The target was the bacterial addiction module toxin RelE.

Its sequence: MKYKIEITEDVKTDLSWFKAQERKEILTGIKEQLLHEPMKETRNRKKLRDNSVAPWELRLGKYRIFYQVDNDIVTVVVISVGMKKHNILYIRGKEIKI

The starting minibinder: MSAKEQLKELFKQLKELEKKDPKVKKFMKRFKGFDPYAFLIQLALSVDGDDDAVDNAAKYAEKHLPKKAASLIKEMLNIMFNVDDDDLIPD

The predicted pose of the binder on its target:
């Protein structure tokens, strides 16, 4: 089953904080990892405990993609995009604790 | 002209073509064609292919749109995904 992938307005802004090549890598990785079985836990896809960001996390190297899944409309909604630097999560340059 | 201003100008030209061509109108509607950033991101996320998301998006636009509209979209994709420009970083 192939999912539709959509973004929030926040992701538009989040991506502007990355270099052009990084944005391309992030979008390509989102497609490769989330089109199929986005709610199957793997090394890269993790269900998160309650937090202020999202119920799911995709790990693409240093990048972190936070998303939710609406199975009723077979859609992945990407909520936030950040990166880890020295094991600290940054979204738009701001440290975020999950 | 900054990358942000270049994207806005190219998108304005694309919106003018949308007014004249039903194929462009349908394409823009499918991919959130009221905002240039959301449009390019949604296009890149929605199109299948064997290459990276951006190259697949460019090929899809060439296949489904008149050359002028496709050329505008390809230039916008290049600015957003292939050219580093600090102007795209929020103030």

Every structure here was modelled, and every verdict on binding was a prediction drawn from those models, not a measurement.

Our first mutant took the starting design as its template and swapped Asp84 to Glu. From a binder loop, the aspartate lay against the target's Lys19 and hydrogen-bonded to the backbone of Ala20. Computed binding stayed about level, so the template stood. The longer glutamate found no lasting partner, which suggested that the aspartate's contacts contributed little.

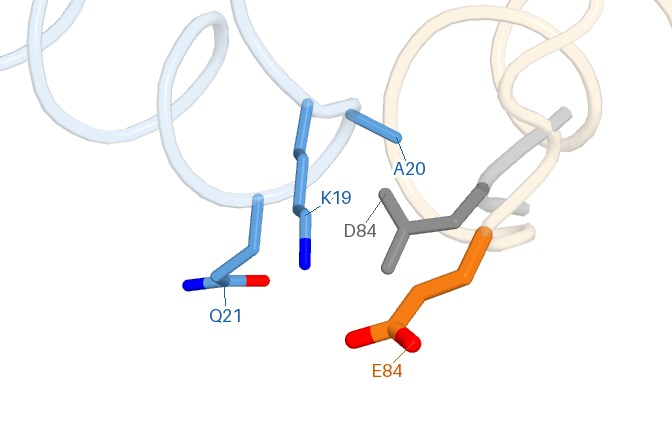
Asp84 to Glu, with the old side chain in gray, the new one in orange, and the target's Lys19, Ala20 and Gln21 in blue. Here and below, any dashes link polar atoms that lie close in one sampled model; the text goes by what most predictions agree on, which may be fewer bonds.

Next came Phe81 to Tyr, in the binder's fifth helix, where the phenylalanine rested on RelE's Arg23, Lys24 and Leu27. Computed binding went down, and the swap was dropped. Tyrosine touched the same residues, so the contacts alone did not explain the loss. Perhaps its hydroxyl was poorly accommodated among the leucine and the hydrocarbon stems of the basic side chains.

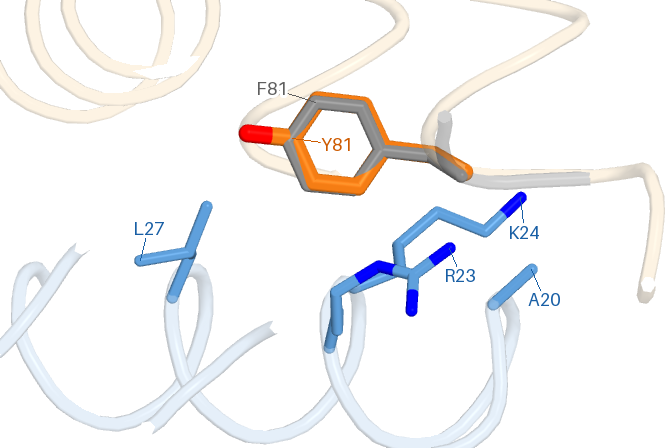
Phe81 to Tyr, beside the target's Ala20, Arg23, Lys24 and Leu27.

In the binder's third helix, the swap was Leu45 to Met. The leucine sat on a hydrophobic patch formed by the target's Ile5, Leu27 and Ile30. Here computed binding went down sharply, and the template kept its leucine. Methionine still reached that patch and also met Lys31. The likely trouble was shape, since a long, flexible chain may fit less snugly than a compact, branched one and loses more freedom on binding.

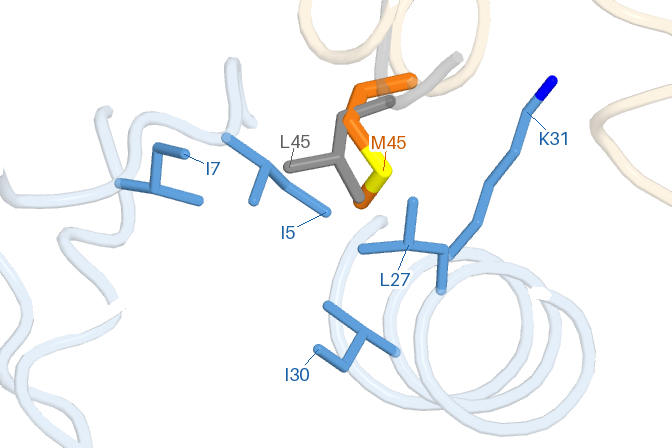
Leu45 to Met, with RelE's Ile5, Ile7, Leu27, Ile30 and Lys31.

Back in the fifth helix, another mutant changed Met80 to Trp. The methionine's only steady link to RelE had been a hydrogen bond from its backbone to Arg23. Computed binding went up, and this mutant became the template. Tryptophan preserved that bond while also leaning on the target's Leu15 and Arg23. Its broad ring probably covered surface that methionine had left unused.

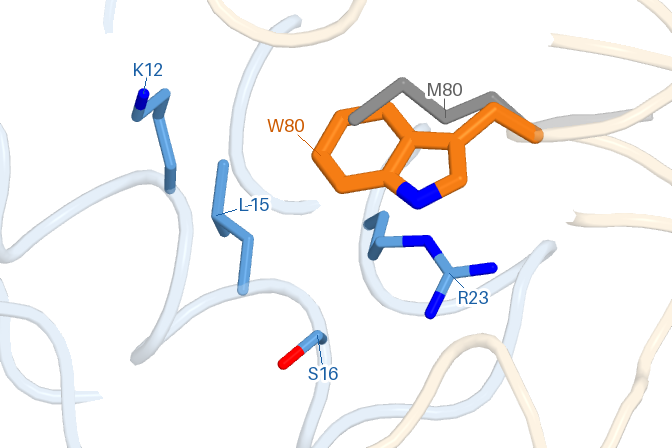
Met80 to Trp, near the target's Lys12, Leu15, Ser16 and Arg23.

Two swaps then arrived together, Lys59 to Arg in the binder's fourth helix and Ala70 to Gly in its fifth. Neither original residue had a steady hold on RelE. There was no real change in computed binding, and neither swap was kept. The new residues stayed off the target too, presumably why the pair mattered so little.

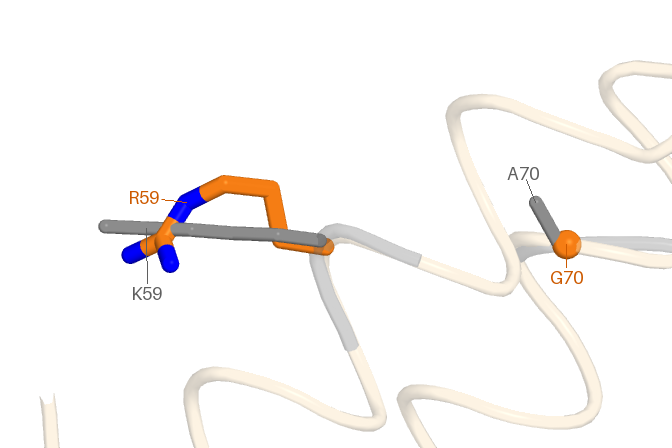
Lys59 to Arg and Ala70 to Gly, with no target residue near enough to draw.

What about Leu17 to Val? This leucine, in the binder's first helix, made no regular contact with the target. Computed binding held steady, and so did the template. Valine was equally uninvolved, and the interface apparently tolerated a smaller hydrophobic residue at this distance.

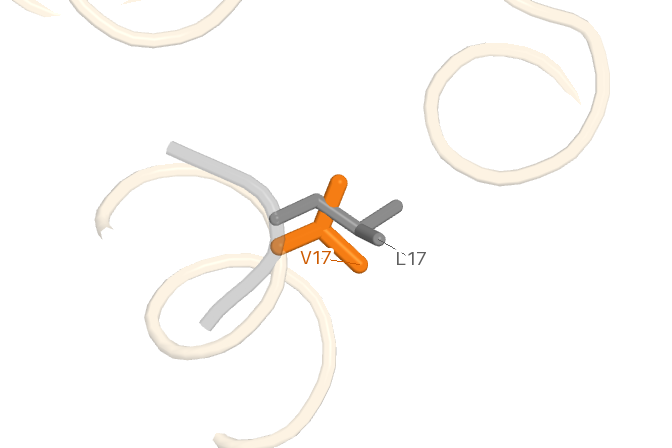
Leu17 to Val, too far from RelE for any target residue to appear.

The following mutant swapped Tyr37 to Asn in the third helix, where the binder's ring had lain against the target's Lys12. Down went computed binding, so tyrosine stayed. Asparagine still touched Lys12, and the backbone of the binder's Leu88 gained a hydrogen bond to RelE's Ser16. A small amide probably could not replace the broad face that an aromatic ring offers to a lysine's carbon chain.

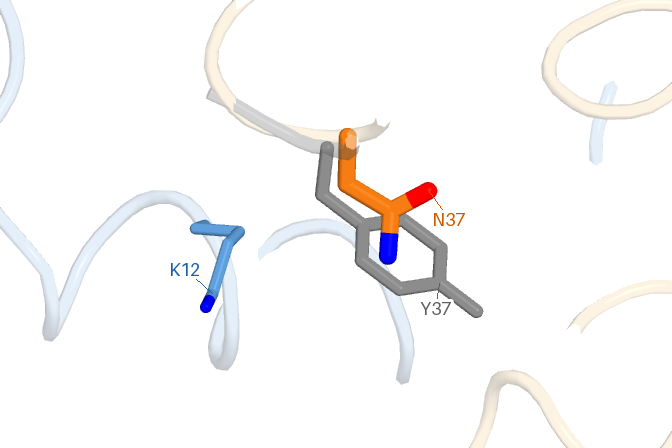
Tyr37 to Asn, alongside the target's Lys12.

Then came Asp48 to Pro, in the loop after the binder's third helix. The aspartate formed a salt bridge with RelE's Lys2. Computed binding hardly moved, and the swap was not adopted. Proline gave up the bridge and only grazed the target's Lys31. The bridge may have been worth little, as is common for charge pairs exposed to water.

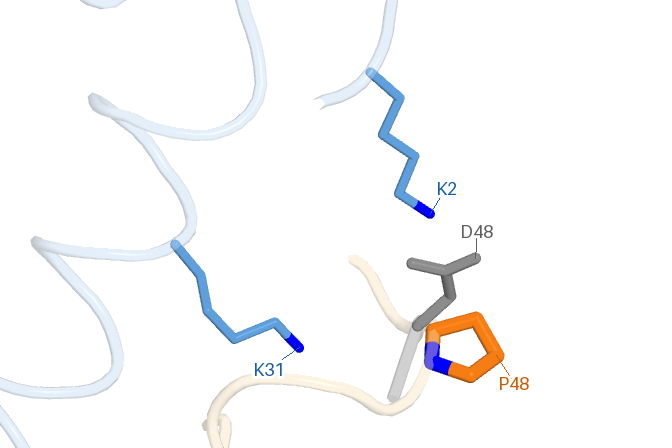
Asp48 to Pro, with the target's Lys2 and Lys31.

Asp48 to Pro appeared again, now paired with Ile41 to Thr. In the template, Asp48 still bridged to RelE's Lys2, while Ile41, in the third helix, nestled among the target's Ile7, Lys12, Leu15 and Leu27. The pair left computed binding about where it was, and neither swap went forward.

Threonine lost Lys12 but retained the isoleucine's other partners, and proline made no steady contact. Elsewhere, the binder's Lys32 settled against RelE's Ile7, its Gln42 hydrogen-bonded to that residue's backbone, and its Asp52 stopped resting on the target's Thr28. Gains may have offset losses, although this mutant could not show what threonine did alone.

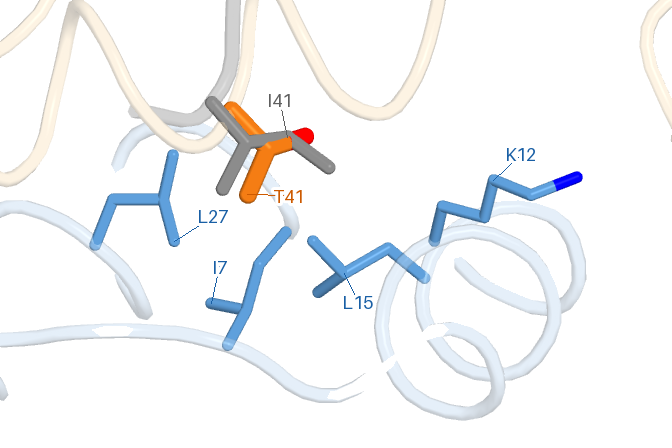
Ile41 to Thr, among RelE's Ile7, Lys12, Leu15 and Leu27.

Another double mutant combined Ala3 to Asn with Trp80 to Tyr. The alanine, in the binder's first helix, had no steady target partner, whereas the tryptophan touched RelE's Leu15 and Arg23 and bonded to the latter through its backbone. With both swaps, computed binding went up, and both entered the template.

Asn3 stayed off the target. Tyr80 kept the packing and the backbone bond with Arg23 but let go of Leu15, and the binder's Ala53 lost touch with the target's Leu27. These contacts did not account for the gain, and neither swap could be given the credit alone.

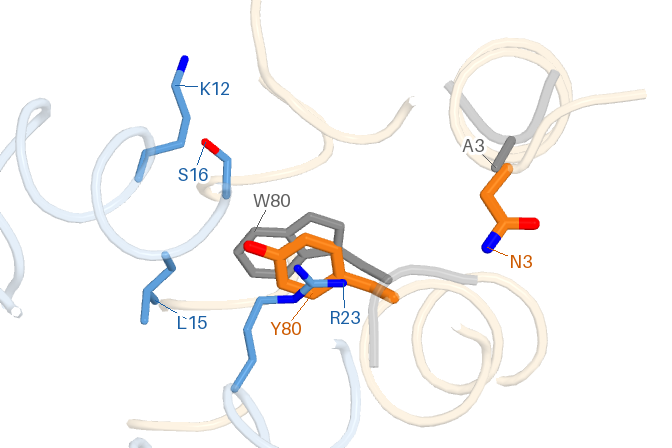
Trp80 to Tyr and Ala3 to Asn, with the target's Lys12, Leu15, Ser16 and Arg23.

On that template, the next swap was Val83 to Thr, at a binder loop position that only brushed RelE's Ala20. Computed binding was essentially unchanged, and valine remained. Threonine, similar in size but more polar, brushed Ala20 just as lightly. So faint a contact probably had little chemical preference.

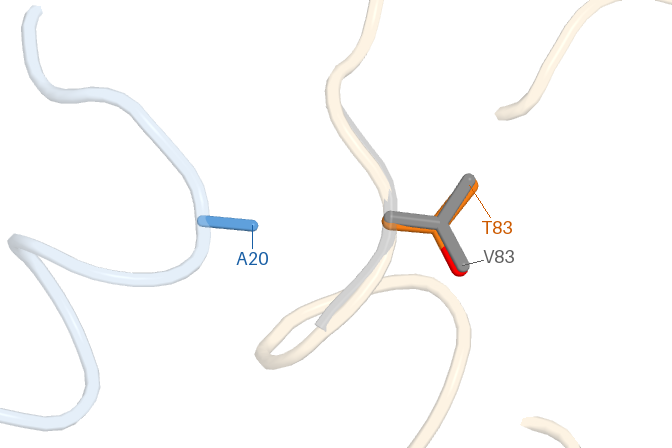
Val83 to Thr, next to the target's Ala20.

Position 80 then came up again with Tyr80 to Trp, this time with Asn3 in place. The tyrosine lay against RelE's Arg23 and hydrogen-bonded to it through its backbone. Computed binding came out about the same, so the template retained tyrosine.

Tryptophan kept those links and added the target's Ser16, while the binder's Ala53 regained its contact with Leu27. The two rings seemed roughly interchangeable here. That cautioned against attributing the earlier double mutant's gain to tyrosine alone, and the source of that gain stayed uncertain.

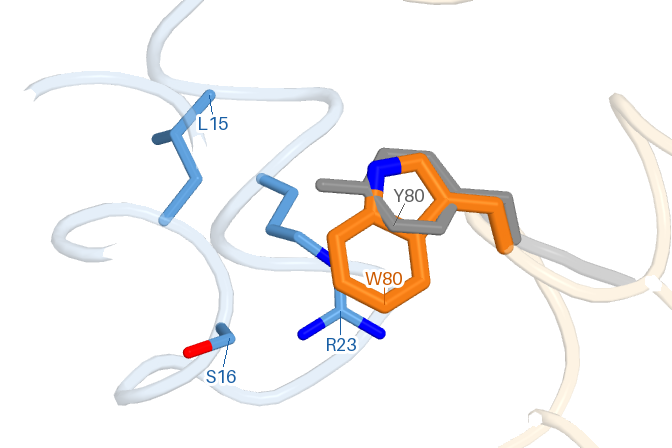
Tyr80 to Trp, beside RelE's Leu15, Ser16 and Arg23.

Returning to the third helix, a mutant swapped Tyr37 to Phe, at the binder's ring that rested on the target's Lys12. This made no appreciable difference to computed binding, and the template was left alone. Phenylalanine rested on Lys12 as well. Set beside the loss with asparagine, the result suggested that the ring did the useful work and the hydroxyl was dispensable.

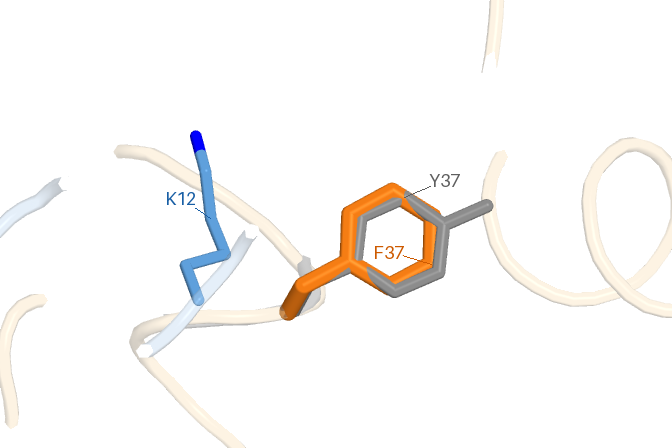
Tyr37 to Phe, with RelE's Lys12.

One helical turn along, Ile41 to Thr was now tried by itself. The isoleucine, you will recall, contacted the target's Ile7, Lys12, Leu15 and Leu27. Computed binding went down, and isoleucine kept its place.

Threonine again lost Lys12 and held the rest, while the binder's Ile89 picked up RelE's Lys19. A smaller, polar residue probably covered this largely hydrophobic patch less well. Yet the same swap had been tolerated alongside Pro48 on the earlier template, so its cost seemed to depend on the surrounding sequence.

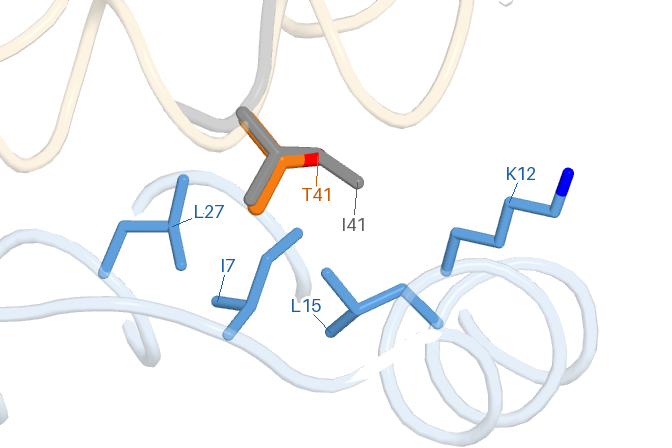
Ile41 to Thr, facing the target's Ile7, Lys12, Leu15 and Leu27.

In the fifth helix, a further mutant changed Phe81 to Gln, replacing the binder's ring that lay across RelE's Arg23, Lys24 and Leu27. Computed binding went down steeply, and the swap was discarded. The mutant could not be placed on the target reliably, so there were no new contacts to interpret. Together with the tyrosine result, this suggested that a wholly nonpolar ring here helped anchor the binder.

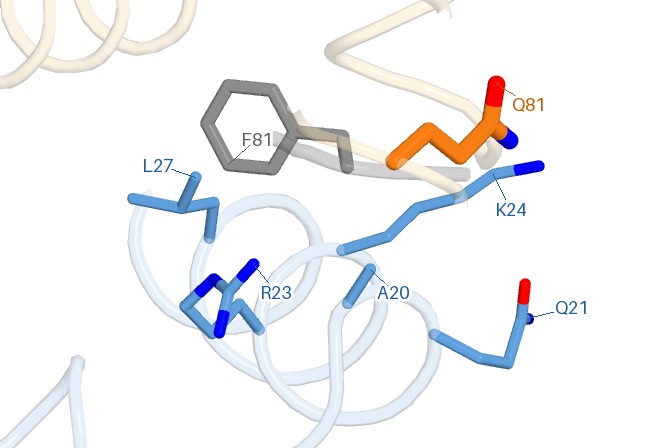
Phe81 to Gln, with the target's Ala20, Gln21, Arg23, Lys24 and Leu27.

Over in the binder's first helix, the swap was Glu9 to Asp, at a residue with no lasting contact to RelE. Computed binding stayed flat, and glutamate was retained. Aspartate did not engage the target either, so shortening the side chain while keeping its charge presumably left the interface undisturbed.

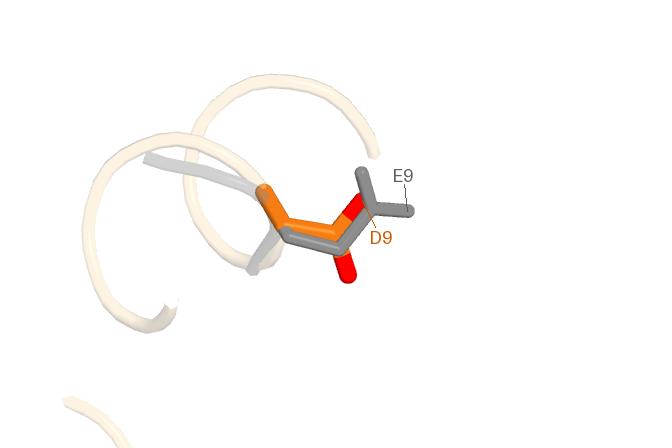
Glu9 to Asp, with no target residue within drawing range.

The best design overall was therefore the template carrying Ala3 to Asn and Met80 to Tyr, the latter reached by way of tryptophan. Relative to the starting design, its computed binding had gone up by a wide margin, and its interface was modelled with confidence.

Its sequence was: MSNKEQLKELFKQLKELEKKDPKVKKFMKRFKGFDPYAFLIQLALSVDGDDDAVDNAAKYAEKHLPKKAASLIKEMLNIYFNVDDDDLIPD

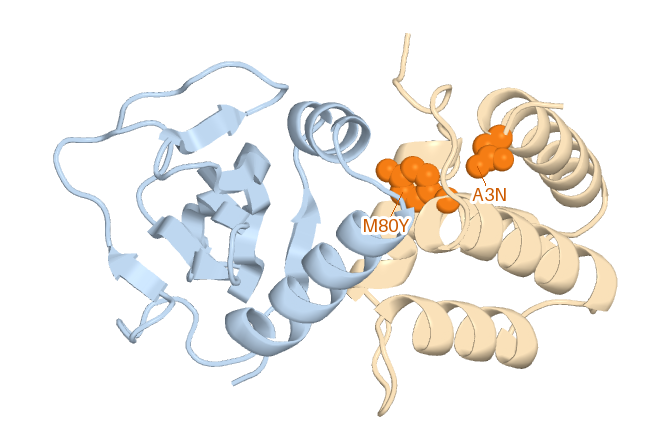
The whole final complex, with RelE in pale blue, the binder in pale orange, and the changed side chains, Asn3 and Tyr80, as orange spheres.

So what did this target want from a binder? Above all, the predictions favored well-fitted nonpolar side chains around RelE's Leu27, which the binder's Ile41, Leu45 and Phe81 all touched. Branched aliphatic residues suited positions 41 and 45, reaching the target's Ile7 and Ile5 respectively, and a plain phenyl ring suited position 81. They also favored aromatic rings against RelE's long basic side chains: tyrosine or phenylalanine at binder position 37 for Lys12, and tyrosine or tryptophan at position 80 for Arg23.

Polar links accompanied this core, including salt bridges from the binder's Lys32, Asp35 and Asp52 to the target's Glu6, Lys12 and Lys24, respectively, though no swap tested them. The binder's Asp48, Val83 and Asp84 tolerated the replacements tried, and mutants altered only outside the interface made little difference.

What the predictions argued against was methionine at 45, glutamine or even tyrosine at 81, asparagine at 37 and, at least as a lone swap, threonine at 41. Several of those still touched the same target residues, so the predictions appeared to favor a side chain's shape and chemistry over its merely being within reach.